# Mutating a minibinder against ribosomal protein uL22

A lone phenylalanine sits on a helix in a site rich in lysine and arginine. That site belongs to our target, large ribosomal subunit protein uL22 from Rhodospirillum centenum.

Target sequence: MGKPAAERRLSENEAQAFARLIRSSPRKLNLVAQLIRGKAAGEALALLTFSKRRVAGEVKKVLQSAIANAENNHQLDVDRLYVSHATVGRALVMKRFHARARGRGARVEKWFSNLTVVVRERADEPVQEAAE

Starting minibinder, 65 residues long: QLSAENVDPYDLRLLARLALLGAEEEEEEEEEEEGEDEFSEEEIDRVAAELRPEYIAFLEAAANQ

Predicted structure:
């Protein structure tokens, strides 16, 4: 058997989610990634909600998936999760049908991007708040 | 971290840039990037100042309920 492709390694207190072909430019998506990088999961969700932008909604979906993976697959404490990495990659550029004869009209480019969000459980002092 | 008393100006400026981009994105198509892709510092600062009270109110509401 041939060996599998290169594997990604996460520490045991991390979980990730990935979305391909998000309809947004890498630059725009990276602004959102910068906004949430380093934030606690709940704070990141709040920032994305305040923004009310389509691109923020796409990032919110990915972040929620990463949180769900952390809880369901790695049994991490959701209240202690923070965004450890949020990275954006270029995926695809589609040119519009309006590409007239060469050099003629302005071109419209449709960018698609990939997003990877990693959440990590903090190893800080435990929050001993139980109930209210 | 996110606190109405300690609003991070870096985050507020990022929110301002997103607000500027969101207005254009509402037209459904991703804006073409033919070498123009930045807003002036003055525009960003102006929008950040306009967003600040709204952002603070949002954070206060989120913290309460």
């Amino acid at each position: 058997m041939g060996k599998p492709a290169a594997e990604r390694r996460l520490s045991e207190n991390e979980a990730q989610a990935f979305a391909r072909l998000i309809r947004s430019s890498p630059r725009k998506l990276n602004l959102v990634a910068q906004l949430i990088r380093g934030k606690a999961a709940g704070e990141a969700l709040a920032l994305l909600t305040f923004s009310k932008r389509r691109v923020a909604g796409e990032v919110k979906k990915v972040l929620q998936s990463a949180i769900a993976n952390a809880e369901n697959n790695h049994q991490l404490d959701v209240d202690r999760l923070y965004v450890s990495h949020a990275t954006v990659g270029r995926a695809l550029v589609m040119k519009r049908f309006h590409a007239r004869a060469r050099g003629r009209g302005a071109r419209v480019e449709k960018w698609f991007s990939n997003l990877t969000v990693v959440v990590r459980e903090r190893a800080d002092e435990p929050v001993q708040e139980a109930a209210e | 971290q996110l606190s109405a008393e300690n609003v991070d100006p870096y985050d507020l400026r990022l929110l301002a840039r997103l607000a500027l981009l969101g207005a254009e994105e509402e037209e459904e198509e991703e804006e073409e990037e033919e070498g123009e892709d930045e807003f002036s510092e003055e525009e960003i600062d102006r929008v950040a100042a306009e967003l600040r009270p709204e952002y603070i109110a949002f954070l206060e509401a989120a913290a309460n309920q």

Every structure and binding outcome here is a computed prediction, and none comes from an experiment. Each mutant of the binder is made from, and compared with, the best design so far, called the baseline.

## Leucine 15 to asparagine, glutamate 28 to aspartate

Both residues lie in the binder's first helix, with unknown contacts because the starting design has no reliable pose. If you tried these mutations, what would you anticipate?

A predicted decline in binding. The mutant cannot be placed reliably either, so contacts offer no explanation, and both mutations are dropped.

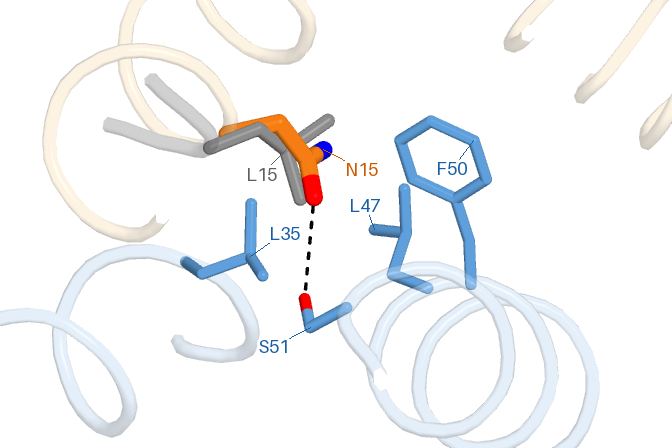
Leucine 15 to asparagine, with the old side chain gray, the new one orange, and target Leu35, Leu47, Phe50 and Ser51 blue. In every panel, a dashed line is a polar contact in that particular model; the discussion ignores those that don't recur across predictions.

## Glutamate 54 to arginine

Glu54, in the binder's second helix, likewise has no known partner. Would you keep an arginine here or drop it?

Keep it, as predicted binding improves slightly. The binder now has a defined pose, with its Arg54 against target Phe50. Arginine's flat, charged end suits aromatic rings, which may explain the gain.

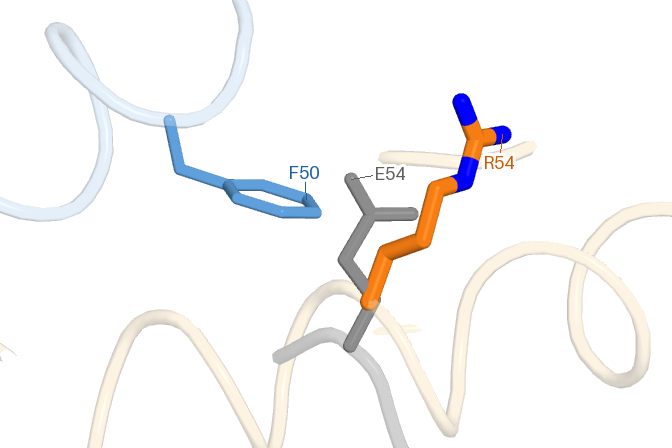
Glutamate 54 to arginine, with target Phe50.

## Glycine 22 to glutamate

Gly22, in the binder's first helix, just brushes target Arg53. How would you describe the impact of a glutamate?

Negative, most likely: predicted binding worsens, and the baseline stands. Despite the promise of opposite charges, the pose becomes uncertain, leaving no contacts to explain the result.

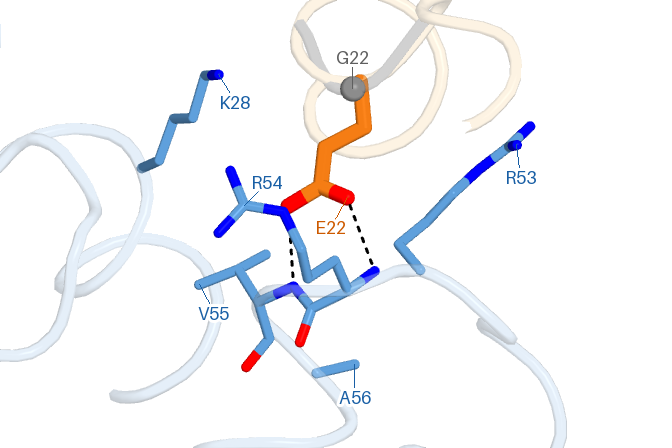
Glycine 22 to glutamate, with target Lys28, Arg53 and Arg54.

## Glutamine 1 to asparagine, glutamate 34 to tryptophan

In the binder's loops, Gln1 grazes target Glu43, while Glu34 rests on target Arg107, near the like charge of target Glu109. True or false: these mutations change binding very little?

True, by the prediction, and neither is kept. The mutant has no dependable pose, so we cannot tell whether relief from repulsion offsets lost contacts.

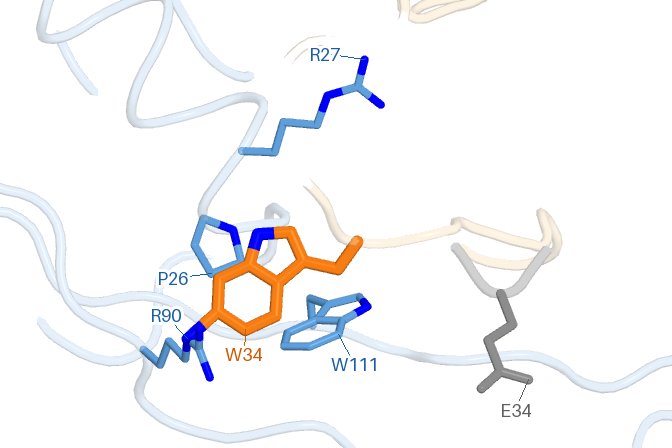
Glutamate 34 to tryptophan, with the old binder overlaid on the new pose, beside target Pro26, Arg27, Arg90 and Trp111.

## Arginine 17 to isoleucine, glutamate 29 to glycine

Arg17, in the binder's first helix, lies against target Leu31, and the binder's loop residue Glu29 skims target Arg23 and Lys110. Is binding increased, decreased or unchanged?

Slightly increased in the model, so both carry forward. Ile17 only brushes Leu31, and Gly29 has no lasting contact. However, binder Glu31 now meets target Val108, and binder Glu32 forms a backbone hydrogen bond with target Glu109. Glycine's flexibility may help the loop reach this strand, though the two mutations' effects cannot be separated.

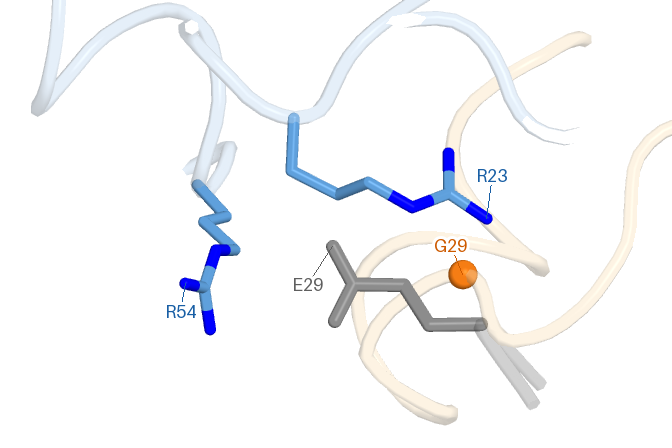
Glutamate 29 to glycine, with target Arg23 and Arg54.

## Leucine 18 to tyrosine, leucine 51 to tryptophan

Leu18, in the binder's first helix, nestles against target Val32, and Leu51, in its second, grazes target Phe50. What affinity change do you expect?

A large predicted decrease, and both are discarded. No clear pose remains. The bulky rings may crowd the interface, but either could be responsible.

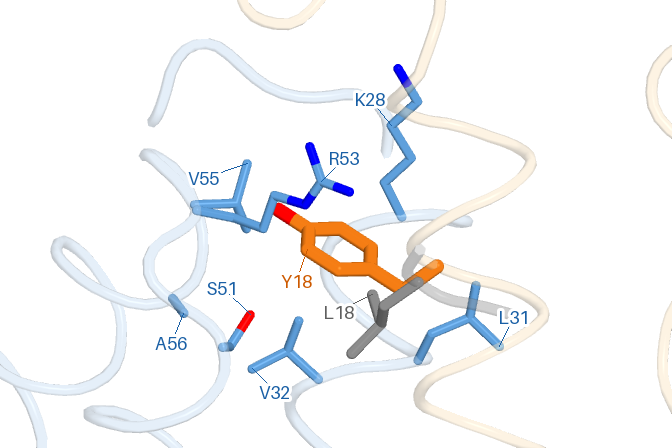
Leucine 18 to tyrosine, with target Lys28, Leu31, Val32 and Arg53.

## Glutamate 24 to arginine

Glu24, in the binder's first helix, makes no consistent contact with the target. What would you anticipate from reversing its charge?

A slight improvement in predicted binding, so Arg24 joins the baseline. It finds no stable partner either, and the binder's loop loses its recent contacts with target Val108 and Glu109. The contacts do not explain this gain.

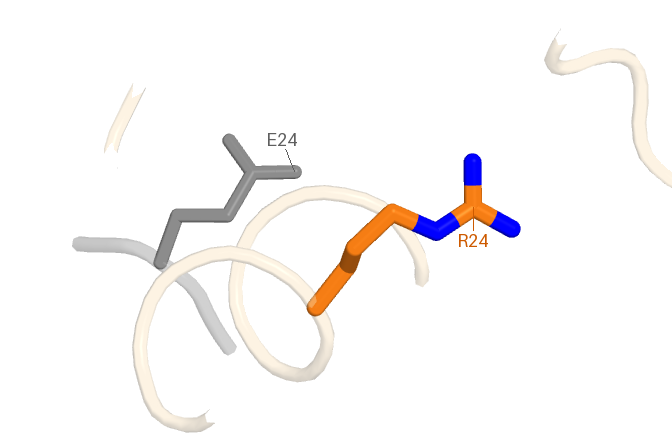
Glutamate 24 to arginine, with the old binder overlaid on the new pose and no target residue near enough to draw.

## Serine 3 to aspartate, tyrosine 10 to arginine

The binder's loop residue Ser3 has no regular partner, and Tyr10, in its first helix, lightly touches target Gln34. Would you keep this mutant or drop it?

Either would do, since predicted binding hardly shifts, and the baseline stays. Neither new residue holds on to the target. Binder Glu26 gains a salt bridge to target Arg53, but binder Gln1 loses a hydrogen bond to target Glu43, and binder Asp11 leaves target Leu47. Gains and losses may cancel.

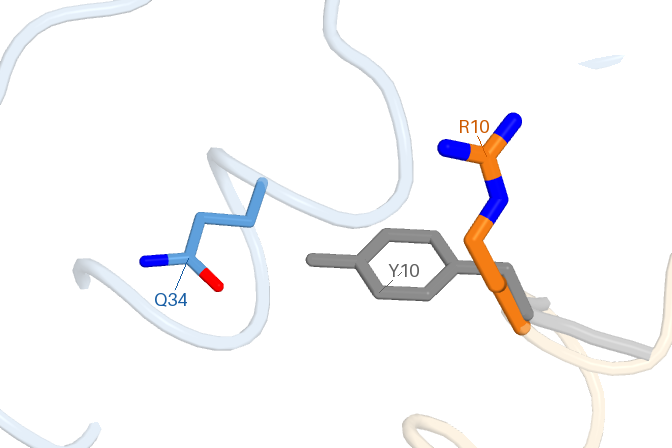
Tyrosine 10 to arginine, with target Gln34.

## Phenylalanine 58 to methionine

Phe58, in the binder's second helix, covers target Ala46, Thr49 and Phe50. How would you describe the impact of methionine?

Most likely negative, as computed binding weakens, so Phe58 stays. Met58 reaches target Ala46, Leu47 and Phe50, while binder Asp11 and Leu15 lose their contacts with target Leu47 and Ser51, respectively. A rigid ring probably seats the helices better than a flexible chain.

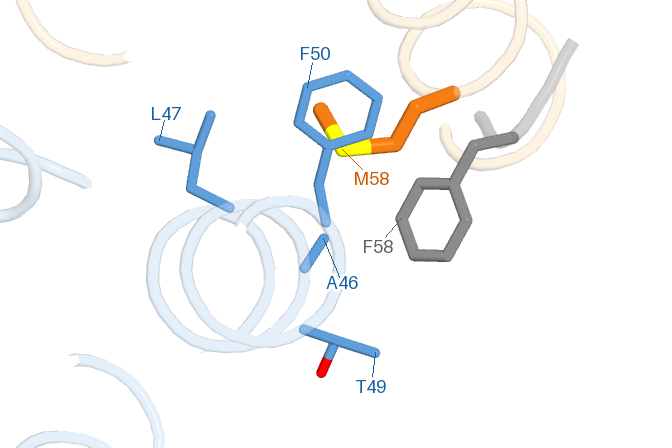
Phenylalanine 58 to methionine, with target Ala46, Leu47, Thr49 and Phe50.

## Leucine 18 to lysine

Binder Leu18 still rests on target Val32. True or false: lysine here makes little difference?

False. Predicted binding deteriorates sharply, and the mutation is rejected. The binder has no settled pose, plausibly because lysine puts a positive charge beside a hydrophobic patch bordered by target Lys28 and Arg53.

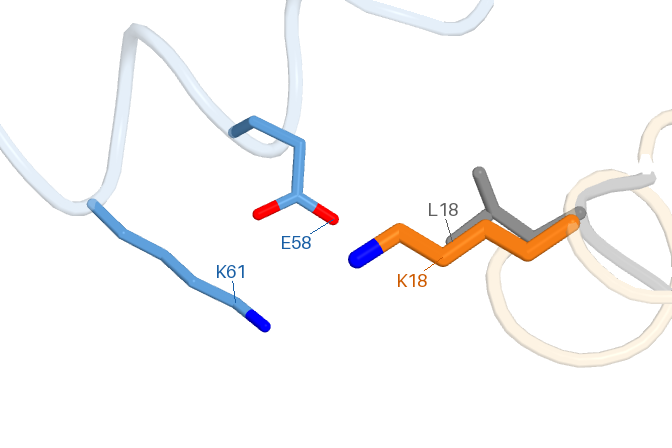
Leucine 18 to lysine, with the old binder overlaid on the new pose, beside target Glu58 and Lys61.

## Glycine 22 to glutamate, glutamate 33 to leucine, aspartate 37 to proline

Binder Gly22 grazes target Arg53, while Glu33 and Asp37, in the binder's loop, lack steady partners. Would you class binding as increased, decreased or unchanged?

Increased, the model predicts, and all three are kept. Glu22 forms a salt bridge with target Lys28 and leans on Arg53. Pro37 makes a backbone hydrogen bond to target Arg27, Leu33 has no lasting contact, and binder Leu18 gains target Lys28 and Val55. Since Glu22 alone hurt an earlier baseline, its effect seems to depend on the accompanying or intervening mutations.

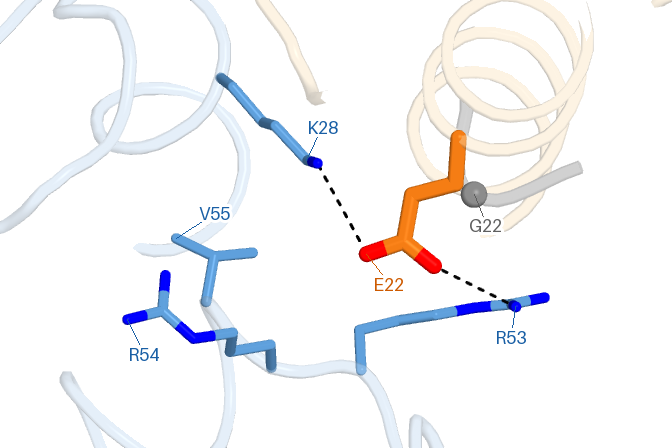
Glycine 22 to glutamate, with target Lys28, Arg53, Arg54 and Val55.

## Leucine 2 to histidine, alanine 19 to glutamate, leucine 51 to valine

Leu2, in the binder's opening loop, lies against target Glu43 and Ala46. In the binder's helices, Ala19 brushes target Arg53 and Leu51 rests on target Phe50. What is the expected affinity change?

A predicted decrease, so none is kept. Glu19 gains a salt bridge to Arg53 and Val51 still meets Phe50, but His2 loses hold of the target, and several first-helix contacts disappear. Lost packing may outweigh the new charge pair.

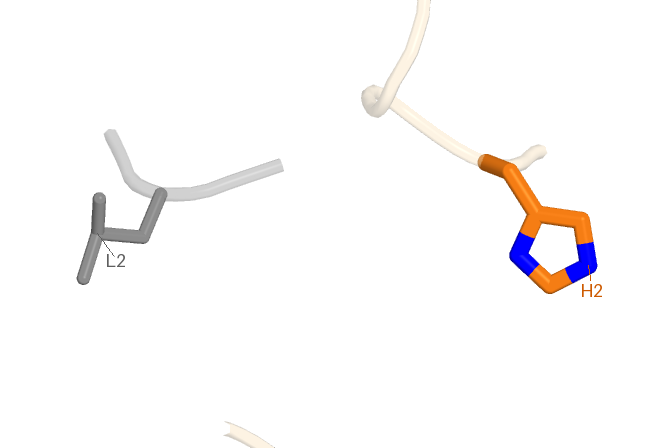
Leucine 2 to histidine, with the old binder overlaid on the new pose and no target residue near enough to draw.

## Phenylalanine 58 to methionine in the current baseline

Binder Phe58 still sits on target Ala46, Thr49 and Phe50. If you tried methionine in this background, what would you anticipate?

Again a predicted decline, and Phe58 remains. Met58 trades Thr49 for target Leu47, and binder Asp11 and Leu15 lose the same contacts as before. New loop hydrogen bonds to target His98 and Glu109 apparently fail to compensate, strengthening the case for the ring.

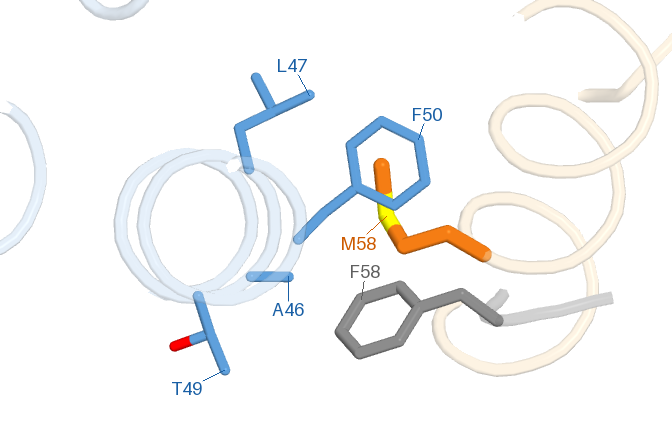
Phenylalanine 58 to methionine, with target Ala46, Leu47, Thr49 and Phe50.

## Alanine 19 to glutamate, leucine 21 to isoleucine

In the binder's first helix, Ala19 skims target Arg53, and Leu21 just reaches target Lys28 and Leu31. Would you keep these mutations or drop them?

Keep them, because predicted binding improves. Glu19 forms a salt bridge with Arg53 and Ile21 settles against Lys28, although contacts with target Ser51 and Val32 are lost. Charge pairing and closer packing may both contribute.

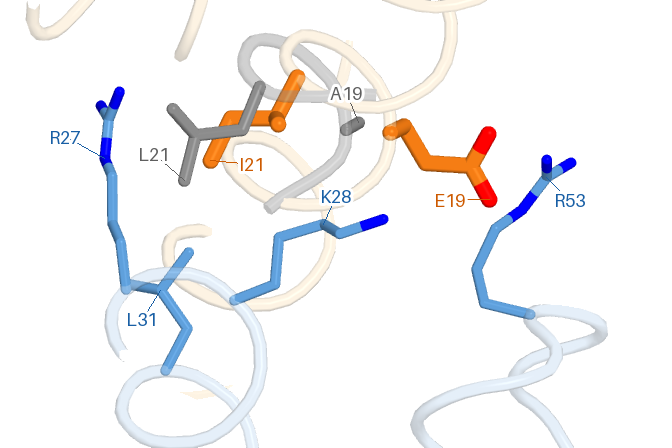
Leucine 21 to isoleucine and alanine 19 to glutamate, with target Arg27, Lys28, Leu31 and Arg53.

## Leucine 14 to asparagine, leucine 18 to glutamine, glutamate 22 to glutamine

All three sit in the binder's first helix. Leu14 contacts target Gln34 and Leu35, and Leu18 meets target Lys28, Arg53 and Val55. Glu22 pairs with Lys28 and leans on Arg53. How would you describe the impact of three amides?

Positive, most likely: predicted binding improves, and all three are adopted. The pose shifts. Asn14 hydrogen-bonds to the backbone of target Leu31, Gln18 lies against Leu31 and Arg53, and Gln22 stays on Arg53. Binder Leu2 gains a backbone hydrogen bond to target Glu43 and contact with target Leu47, while the salt bridges from binder positions 19 and 22 vanish. Neutral, moderately sized side chains may permit a better overall fit, but no single mutation earns the credit.

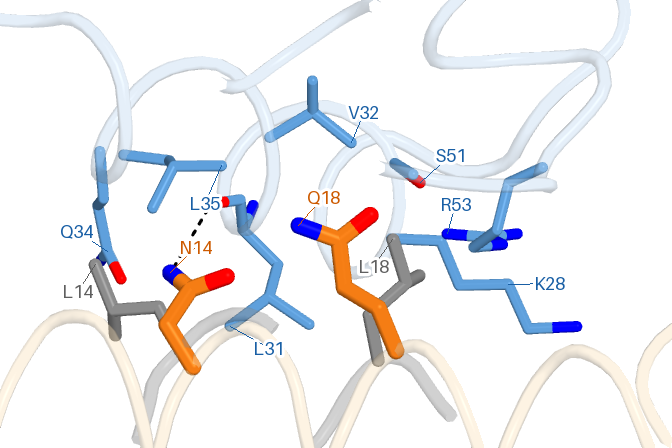
Leucine 18 to glutamine and leucine 14 to asparagine, with target Lys28, Leu31, Leu35 and Arg53.

## What uL22 wants from a binder

This last mutant is the best overall, predicted to bind far better than the start, with a confidently modelled interface. It carries Asn14, Ile17, Gln18, Glu19, Ile21, Gln22, Arg24, Gly29, Leu33, Pro37 and Arg54.

Final sequence: QLSAENVDPYDLRNLAIQELIQAREEEEGEEELEGEPEFSEEEIDRVAAELRPRYIAFLEAAANQ

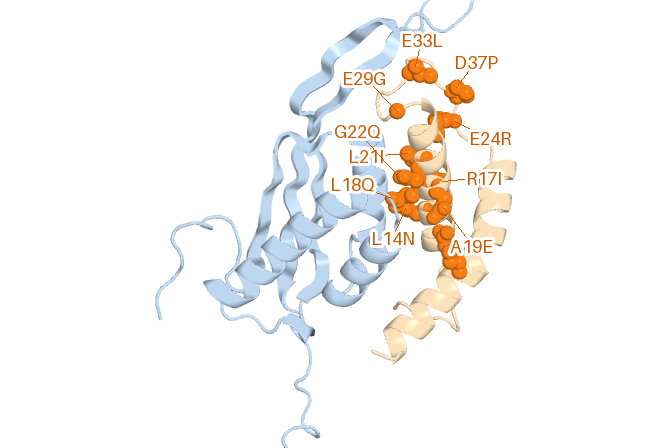
The final complex, with the target pale blue, the binder pale orange, and side chains that differ from the start as orange spheres.

The predictions favor surrounding target Phe50 with hydrophobic or flat side chains, here binder Leu15, Leu51, Arg54, Tyr55 and Phe58. Single mutations support arginine over glutamate at 54 and phenylalanine over methionine at 58. Nearby, binder Leu2 covers target Glu43 and Leu47.

Along target Lys28, Leu31, Leu35 and Arg53, they favor a combination of neutral amides at binder positions 14, 18 and 22 with isoleucines at 17 and 21. Acidic residues meet the surrounding positive charges: binder Asp11 pairs with target Lys39, Glu25 with target Lys28 and Arg53, Glu30 with target Arg54, and Glu32 with target Arg27 and Lys28. The binder's loop also bonds, backbone to backbone, with the target strand at Arg107 and Glu109.

The predictions argue against lysine at binder position 18 and, less directly, against large rings at 18 and 51 together or replacing Leu2 and Leu15. They favor a new salt bridge when the packing around it largely survives.